Target: sulfurtransferase TusB, from an unclassified Nitrospirota bacterium: MIVMIKSAPDTTDGALGLNLATQSGADLVLMQNGVYFAQKNRLGTFSGNVYVMDDDKRLRGLKDSDLDERAKIIDYDKLTDIITGGKKVTGMF

Starting antibody, heavy and light variable domains, each numbered sequentially along its own chain: VH: EVQLLESGGGLVQPGGSLRLSCAASGFTIDESFMMWVRQAPGKGLEWVSGINLVVDFPVYADSVKGRFTISRDNSKNTLYLQMNSLRAEDTAVYYCAYDTPDDPNVRLFDIWGQGTMVTVSS VL: DIQMTQSPSTLSASVGDRVTITCRASQSIDDNLAWYQQKPGKAPKLLIYKASTLHSGVPSRFSGSGSGTEFTLTISSLQPDDFATYYCQQVYKRTTFGQGTKVEIK

Modelled complex:
């Protein structure tokens, strides 16, 4: 399963999204303000795959070196593959 | 009863526009995935566009990207396909289809409409 | 995009024959493969999903097998209702269909 997060880490919705993904063993797709979860020390005990939208990261001034080493930077084509794939999106936060 | 009913097809000149509708009954278009699939006369099935209904995220085949727009109106429980800059090669029967399972690891399209014909001709 | 190649393109068979249709993916799709039957003027009908799971209401003479890049639809004993065109579809990512296999009466 996939959890998408568009809300910042300091919001109720963002925190709920990370908690759901952690408890359910989901993969994360981080977009919009959710890309801040990809900064170091933002993911807590989460251990799944972490995908970060490149455009949203760059618009917010995040460099690749600012990110958690697990973060996989993706473009729209890769996002399309993830969303249309066999793992379903279970929520957006 | 779960059903899909397409409408809005017809004859249009090249460069013209049409909007297709796919009215859903027996389920709400607020979960899972829906798609448009077309079939040119005497040809096979071709995926055109889809939308992830959970996140309202549209996806398109390269052949229609920039010309077609998939959308929905939840108040009318209806999926749309806006087709602009139509070409002769867009002539086809257009189906909508719905992925109904609850299992997050299973994707299947078991509900199809009967299709609506689009003819692009001078 | 993932290309799906079916073979044969056309197959002539008699009632009672065992029919086998193959579908090859251009890259691994795990088990994210569906099979459809389509008759002229009708919408496609789902037969098999997840490569080998029989959809509800589909006769047990239909079966699917395979994973990765090679998949097979089998009709154990062809019936008159089975003369149709069959399509595979990958749902691993940006979904695509095979070109179809027409099963005709011999």

Everything below is computed, structures and binding outcomes alike; none of these antibodies was made or tested.

## Heavy F57L

The first mutation shortened Phe57, in heavy CDR-H2, to leucine. For the F57L mutant, predicted affinity for the target stayed level with the incumbent, the starting antibody. Phe57 had packed against the target's Tyr76, Leu79 and Ile83. Leu57 kept Leu79 and Ile83 and exchanged Tyr76 for Met4. Heavy Val59 also reached Ile83, while heavy Asn52 lost it and heavy Asp62 came near Asp77, a like charge. Leucine is greasy too, which probably explains why so little changed. The incumbent stayed in place.

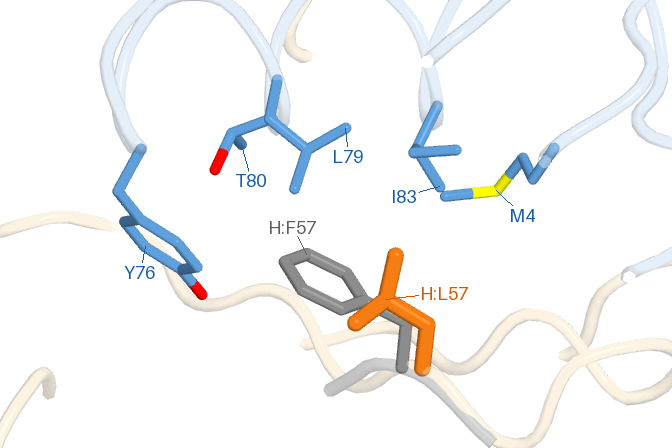
Heavy F57L, with the old side chain in gray, the new one in orange and the target's Met4, Tyr76, Leu79, Thr80 and Ile83 in blue. These views use one predicted model apiece and draw its polar contacts as dashes; the text goes by what most predictions agree on, which may be fewer bonds.

## Heavy F57Y

The same CDR-H2 residue was next changed to tyrosine, again on the starting antibody. The takeaway for F57Y: predicted binding held steady. Tyr57 still lay against the target's Leu79 and Ile83, gave up Tyr76, and both touched and hydrogen-bonded to Thr80. Heavy Asn52 lost its contact with Ile83. Tyrosine keeps the aromatic ring and adds a polar hydroxyl, so the new hydrogen bond may simply have offset what was lost. The incumbent did not change.

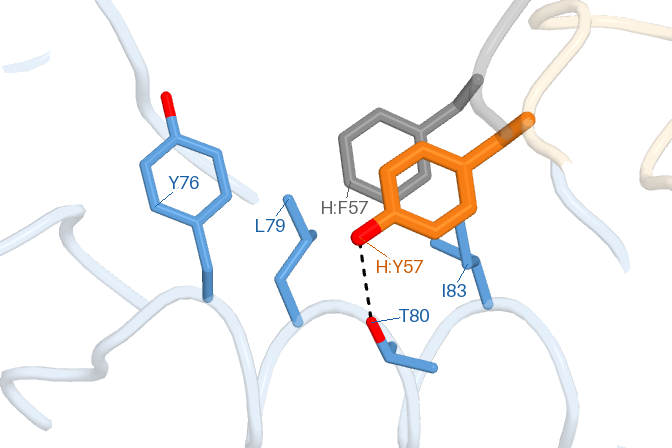
Heavy F57Y beside the target's Tyr76, Leu79, Thr80 and Ile83.

## Heavy L108A

This mutation trimmed Leu108, near the end of heavy CDR-H3, to alanine. Against the target, L108A made for a better binder by prediction, and it became the new incumbent. Neither the leucine nor the alanine held a lasting contact with the target, so any effect had to be indirect. Nearby, heavy Val106 gained a backbone-to-backbone hydrogen bond with Gly86, and light Arg94 gained a salt bridge with Asp81; heavy Asn52 lost its packing on Ile83. The smaller side chain may have let the loop settle differently, but the contacts only hint at that.

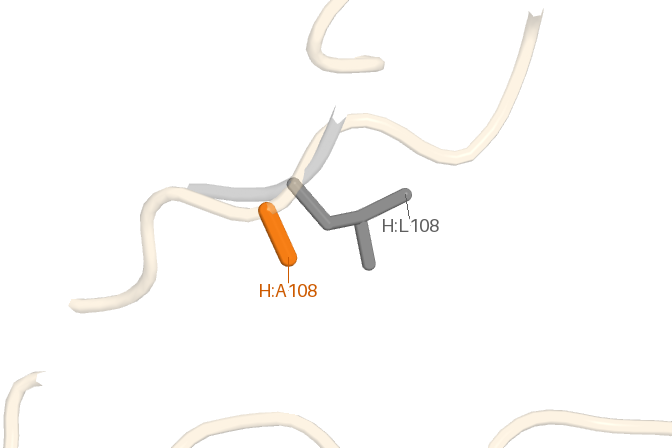
Heavy L108A, with no target residue close enough to be drawn.

## Heavy R107S

Arg107, also in heavy CDR-H3, was replaced by serine. For the R107S mutant, predicted affinity fell relative to the incumbent. The arginine side chain had hydrogen-bonded to the target backbone at Ile83 and Gly85. Ser107 made neither bond and only rested against Gly86. Heavy Asn52 picked up Val89, but light Arg94 lost its salt bridge with Asp81. Serine is polar but much shorter, so it probably could not replace the arginine's reach. The mutation was dropped.

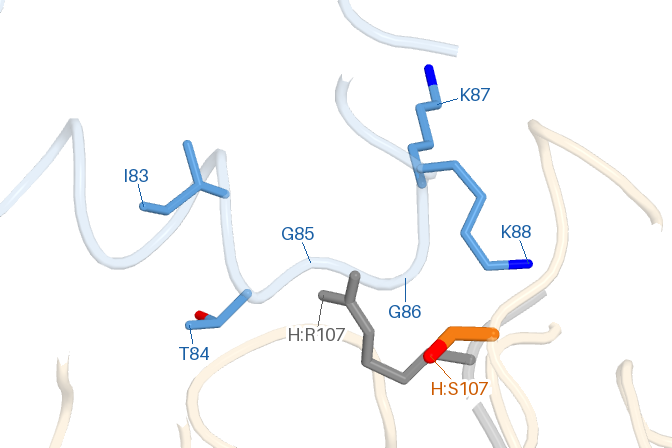
Heavy R107S beside the target's Ile83, Thr84, Gly85, Gly86, Lys87 and Lys88.

## Heavy F33N

In heavy CDR-H1, Phe33 became asparagine. The takeaway for F33N: binding was predicted to deteriorate. Phe33 had packed against the target's Thr84, whereas Asn33 kept no lasting contact. Three CDR-H2 residues found new neighbors (Asn52 on Ile83, Val54 on Thr90, Val55 on Phe93), yet light Arg94 again lost its salt bridge with Asp81. Asparagine is smaller and polar, a likely poor stand-in for a greasy ring against Thr84. The L108A antibody remained the incumbent.

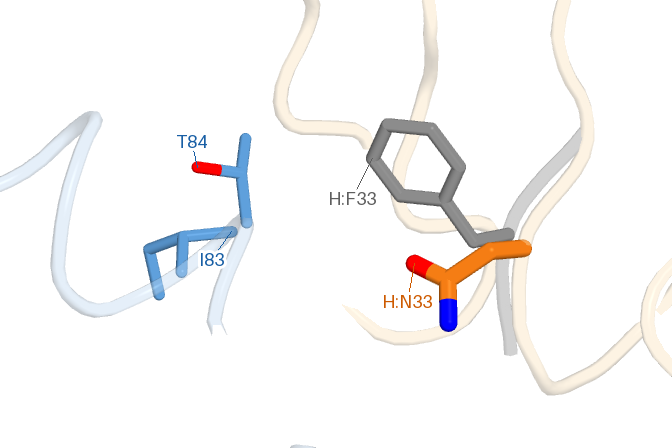
Heavy F33N beside the target's Ile83 and Thr84.

## Heavy V55I

Val55, in heavy CDR-H2, was lengthened by one carbon to isoleucine. Against the target, V55I made for a better binder in the predictions, and the mutation was carried forward. Val55 had touched Met4 and Met92. Ile55 held both and added Ile83, while light Arg94 gained a hydrogen bond to the backbone of Asp77. The plausible reason is extra greasy surface placed among greasy target side chains.

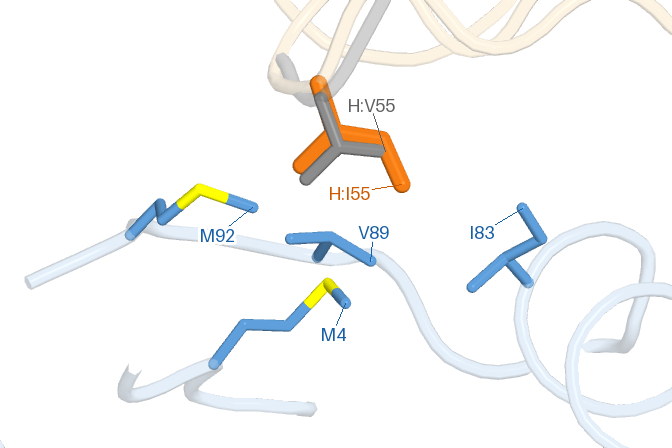
Heavy V55I beside the target's Met4, Ile83, Val89 and Met92.

## Heavy D99T

Asp99, at the start of heavy CDR-H3, was changed to threonine. For the D99T mutant, predicted affinity fell a long way below the incumbent's. Asp99 had formed a salt bridge with the target's Lys88. The model of the mutant was too uncertain for its new contacts to be read. Threonine carries no charge, so losing the partner for Lys88 is the likeliest cause. The incumbent stood.

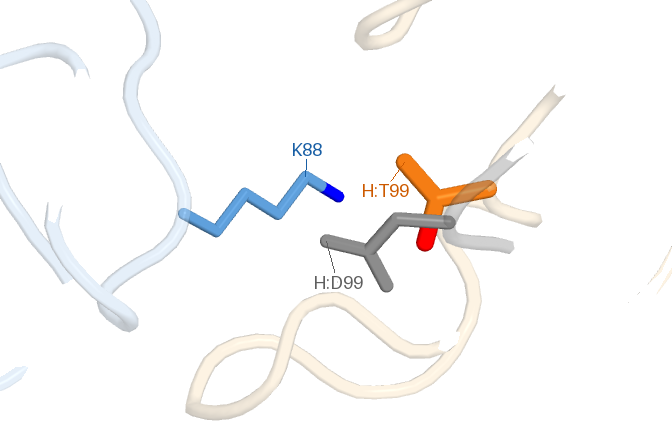
Heavy D99T beside the target's Lys88.

## Light Y92E

In light CDR-L3, Tyr92 was exchanged for glutamate. The takeaway for Y92E: predicted binding deteriorated. Tyr92 had only grazed the target's Asp81, Gly85 and Gly86, and Glu92 still grazed the first two. The larger changes were nearby: light Arg94 lost both its salt bridge with Asp77 and its hydrogen bond to that residue's backbone, and heavy Ser32 left Lys88. Heavy Arg107 did gain a hydrogen bond to the backbone of Thr84. A new negative charge close to Asp81 was probably unwelcome. The mutation was not kept.

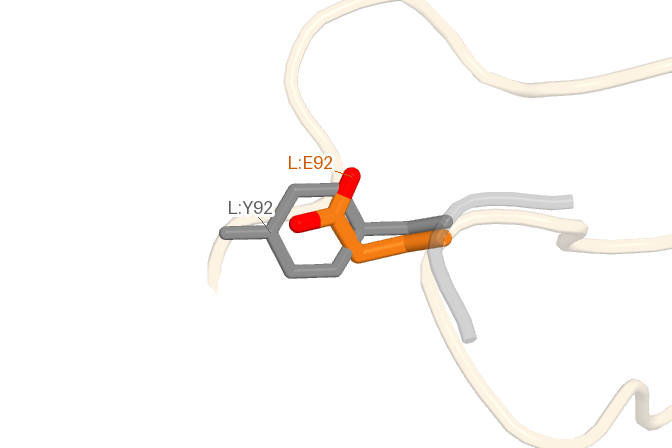
Light Y92E, with no target residue close enough to be drawn.

## Light N32L

Asn32, in light CDR-L1, became leucine. Against the target, N32L made for a worse binder, as predicted. The asparagine had made only slight contact with Gly86, and Leu32 packed against it more fully. Heavy Phe57 moved from Thr80 to Leu79, heavy Asn52 lost its hydrogen bond to the backbone of Ile83, and heavy Ser32 lost Lys88. Glycine has no side chain, so it probably offered the leucine little in return. The incumbent was unchanged.

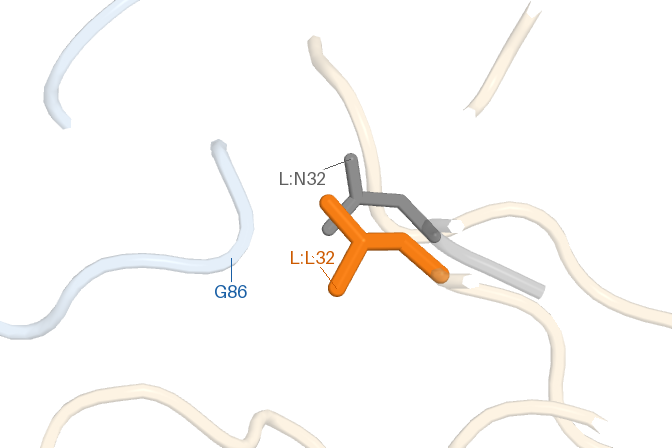
Light N32L beside the target's Gly86.

## Light K93H

Lys93, in light CDR-L3, was replaced by histidine. For the K93H mutant, affinity was predicted to drop below the incumbent's. Lys93 had both packed against the target's Asp81 and formed a salt bridge with it; His93 kept the packing but not the salt bridge. Light Arg94 lost its hydrogen bond to the backbone of Asp77, heavy Ser32 lost Lys88 and heavy Phe57 lost Thr80. Histidine is mostly uncharged at neutral pH, which makes it a weaker match for an aspartate. The lysine stayed.

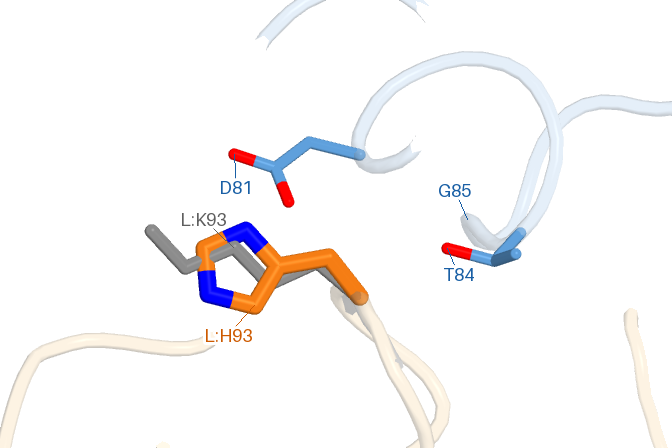
Light K93H beside the target's Asp81, Thr84 and Gly85.

## Heavy R107V

Arg107 in heavy CDR-H3 was revisited, this time as valine. The takeaway for R107V: predicted binding deteriorated sharply. In the incumbent, the arginine hydrogen-bonded to the backbone of Ile83 and Gly85 and lay against Gly86. No trustworthy pose came out for the mutant, so its contacts could not be compared. Valine's side chain cannot hydrogen-bond at all, which probably cost those backbone contacts. Arginine was retained.

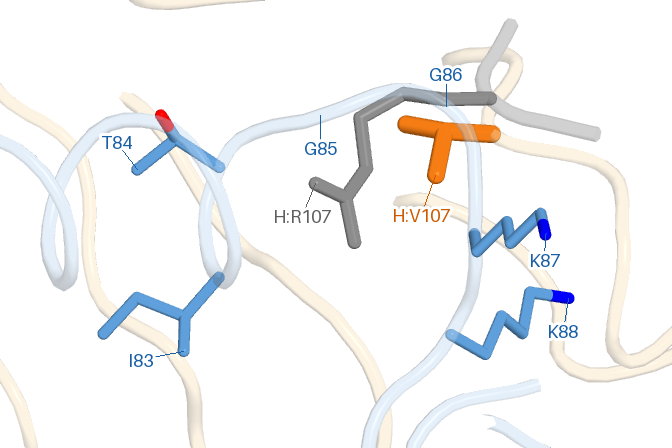
Heavy R107V beside the target's Ile83, Thr84, Gly85, Gly86, Lys87 and Lys88.

## Heavy I55Y

Ile55 in CDR-H2, by now part of the incumbent, was changed to tyrosine. Against the target, I55Y made for an essentially unchanged binder, according to the predictions. Tyr55 kept Met4 and Met92 and traded Ile83 for Met31. Heavy Asn52 gained Val89 but lost its hydrogen bond to the backbone of Ile83, and heavy Phe57 gained Leu79. An aromatic ring also sits well against methionines, which may be why the swap came out even. Isoleucine stayed in the incumbent.

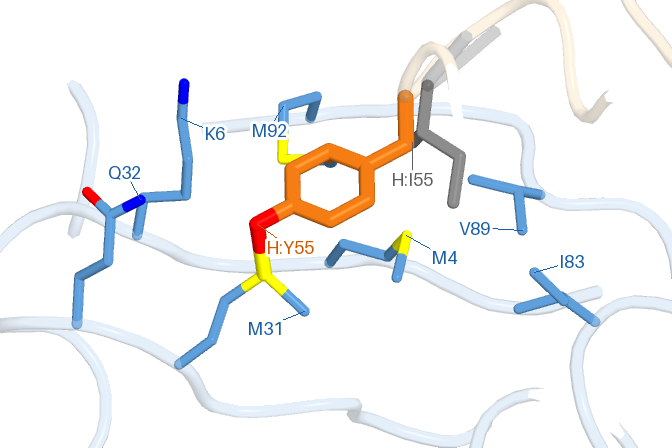
Heavy I55Y beside the target's Met4, Lys6, Met31, Gln32, Ile83, Val89 and Met92.

## Heavy P104F

Pro104, in heavy CDR-H3, became phenylalanine. For the P104F mutant, predicted affinity fell relative to the incumbent. Pro104 had packed against the target's Met1 and shared a backbone-to-backbone hydrogen bond with Lys88. Phe104 kept both and also packed against Lys88. On contacts alone it should not have lost ground, so they do not explain the result. The loss of proline's rigidity is one possibility. The mutation was set aside.

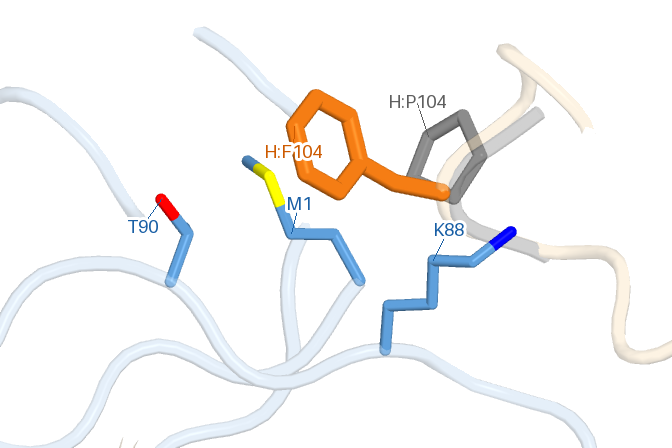
Heavy P104F beside the target's Met1, Lys88 and Thr90.

## Heavy V59L

Val59, in heavy CDR-H2, was extended to leucine. The takeaway for V59L: binding was predicted to be far weaker. Val59 had packed against Thr80 and Thr84, and Leu59 kept only Thr84. Heavy Phe33 also lost Thr84, heavy Phe57 lost Thr80 and heavy Ser32 lost Lys88, against one gain, a hydrogen bond from heavy Arg107 to the backbone of Thr84. Both side chains are greasy, so size and shape, not polarity, were probably at fault. Valine stayed.

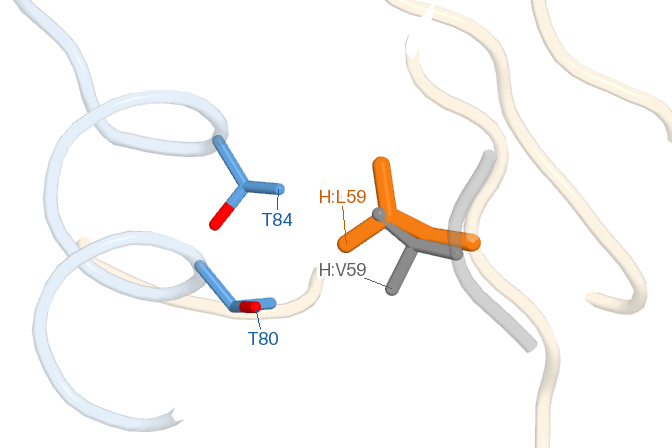
Heavy V59L beside the target's Thr80 and Thr84.

## Heavy D103W

Asp103, in heavy CDR-H3, was replaced by tryptophan. Against the target, D103W made for a much worse binder in the predictions. The backbone hydrogen bond from residue 103 to Lys88 survived. Elsewhere, heavy Ile55 exchanged Met92 for Phe93, heavy Val54 gained Thr90 and heavy Phe57 gained Leu79, while heavy Ser32 lost Lys88 and heavy Asn52 lost its bond to the Ile83 backbone. The large ring may have disturbed the loop, though the contacts do not prove it. The incumbent held.

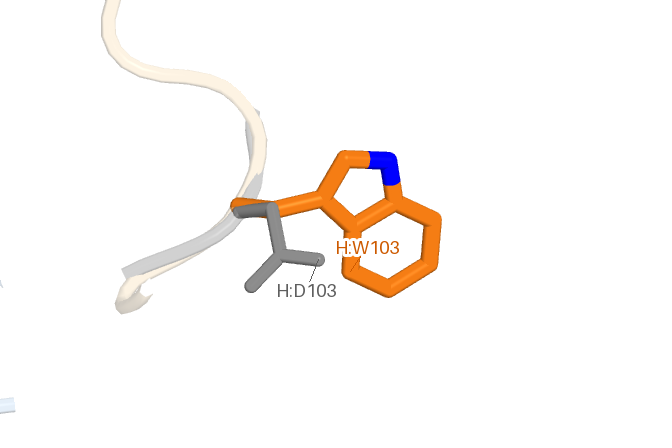
Heavy D103W, with no target residue close enough to be drawn.

## Heavy N52S

Asn52, in heavy CDR-H2, was cut down to serine. For the N52S mutant, predicted affinity rose relative to the incumbent, and the mutation was carried forward. The asparagine side chain had hydrogen-bonded to the backbone of Ile83; Ser52 gave that up and only brushed Ile83 and Val89. Heavy Phe57 gained packing on Leu79. That contact had also appeared in mutants that did not improve, so it cannot account for the gain, and the cause remains open.

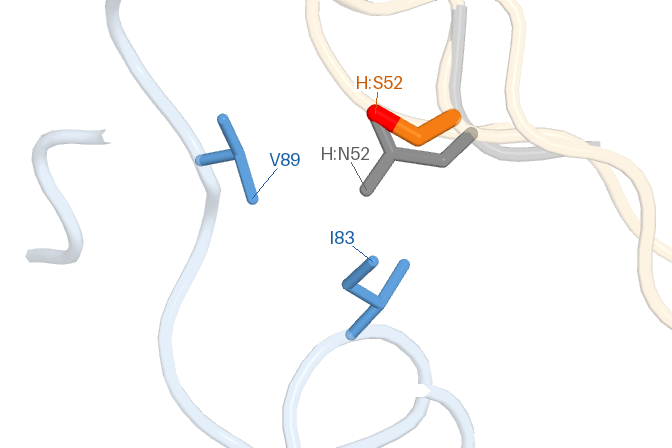
Heavy N52S beside the target's Ile83 and Val89.

## Heavy D103G

Asp103 in CDR-H3 was tested once more, as glycine. The takeaway for D103G: predicted binding deteriorated badly. Gly103 lost the backbone hydrogen bond to Lys88. Heavy Pro104 formed a different backbone bond to Lys88 but lost its earlier one and its packing on Met1, and heavy Ser32 left Lys88. Heavy Arg107 gained a backbone-to-backbone bond with Gly86. Glycine is the most flexible residue, so a looser loop is a reasonable guess. The N52S mutant remained the incumbent.

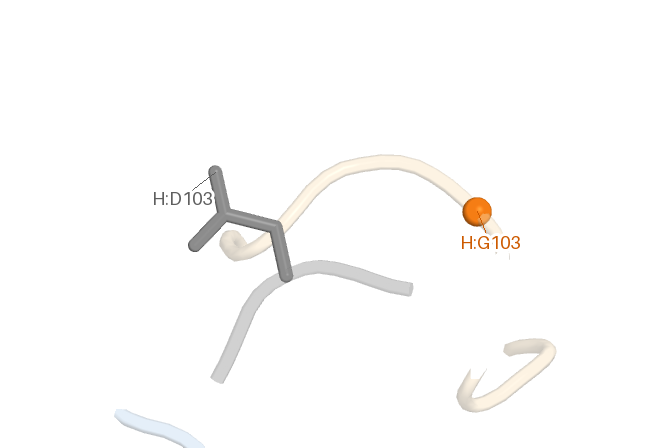
Heavy D103G, with the old binder laid onto the new pose and no target residue close enough to be drawn.

## The final design

The best design overall carried heavy N52S/V55I/L108A, and its predicted binding was far stronger than the starting antibody's: VH: EVQLLESGGGLVQPGGSLRLSCAASGFTIDESFMMWVRQAPGKGLEWVSGISLVIDFPVYADSVKGRFTISRDNSKNTLYLQMNSLRAEDTAVYYCAYDTPDDPNVRAFDIWGQGTMVTVSS VL: DIQMTQSPSTLSASVGDRVTITCRASQSIDDNLAWYQQKPGKAPKLLIYKASTLHSGVPSRFSGSGSGTEFTLTISSLQPDDFATYYCQQVYKRTTFGQGTKVEIK

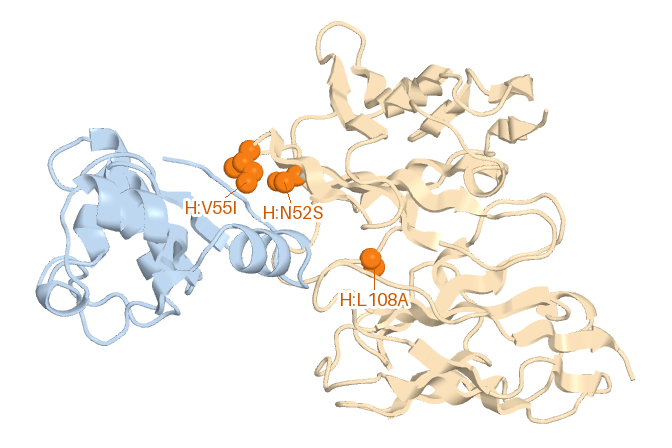
The whole final complex, with the target in pale blue, the binder in pale orange and the side chains that differ from the start as orange spheres.

## What this target wants from a binder

The predictions favor a greasy heavy CDR-H2 against the target's Met4, Leu79, Ile83 and Met92. Position 55 suited isoleucine better than valine, with tyrosine about equal to isoleucine. Position 57 accepted phenylalanine, leucine or tyrosine. Position 59 was stricter: valine fitted by Thr80 and Thr84, and leucine did not. In CDR-H1, Phe33 was favored over a polar asparagine.

Charge mattered at the edges. Heavy Asp99 paired with the target's Lys88, and light Lys93 with Asp81; neutral or mostly neutral replacements lost ground. Added negative charge near Asp81 is best avoided, as light Y92E suggested. Heavy Arg107 should stay, since serine fared worse and valine much worse.

In CDR-H3, the predictions favored keeping Asp103 and Pro104, although the contacts do not fully say why. Small residues helped at heavy 52 and 108, also without a clear explanation. More contact was no guarantee: light N32L and heavy P104F both added packing and were still predicted to bind less well.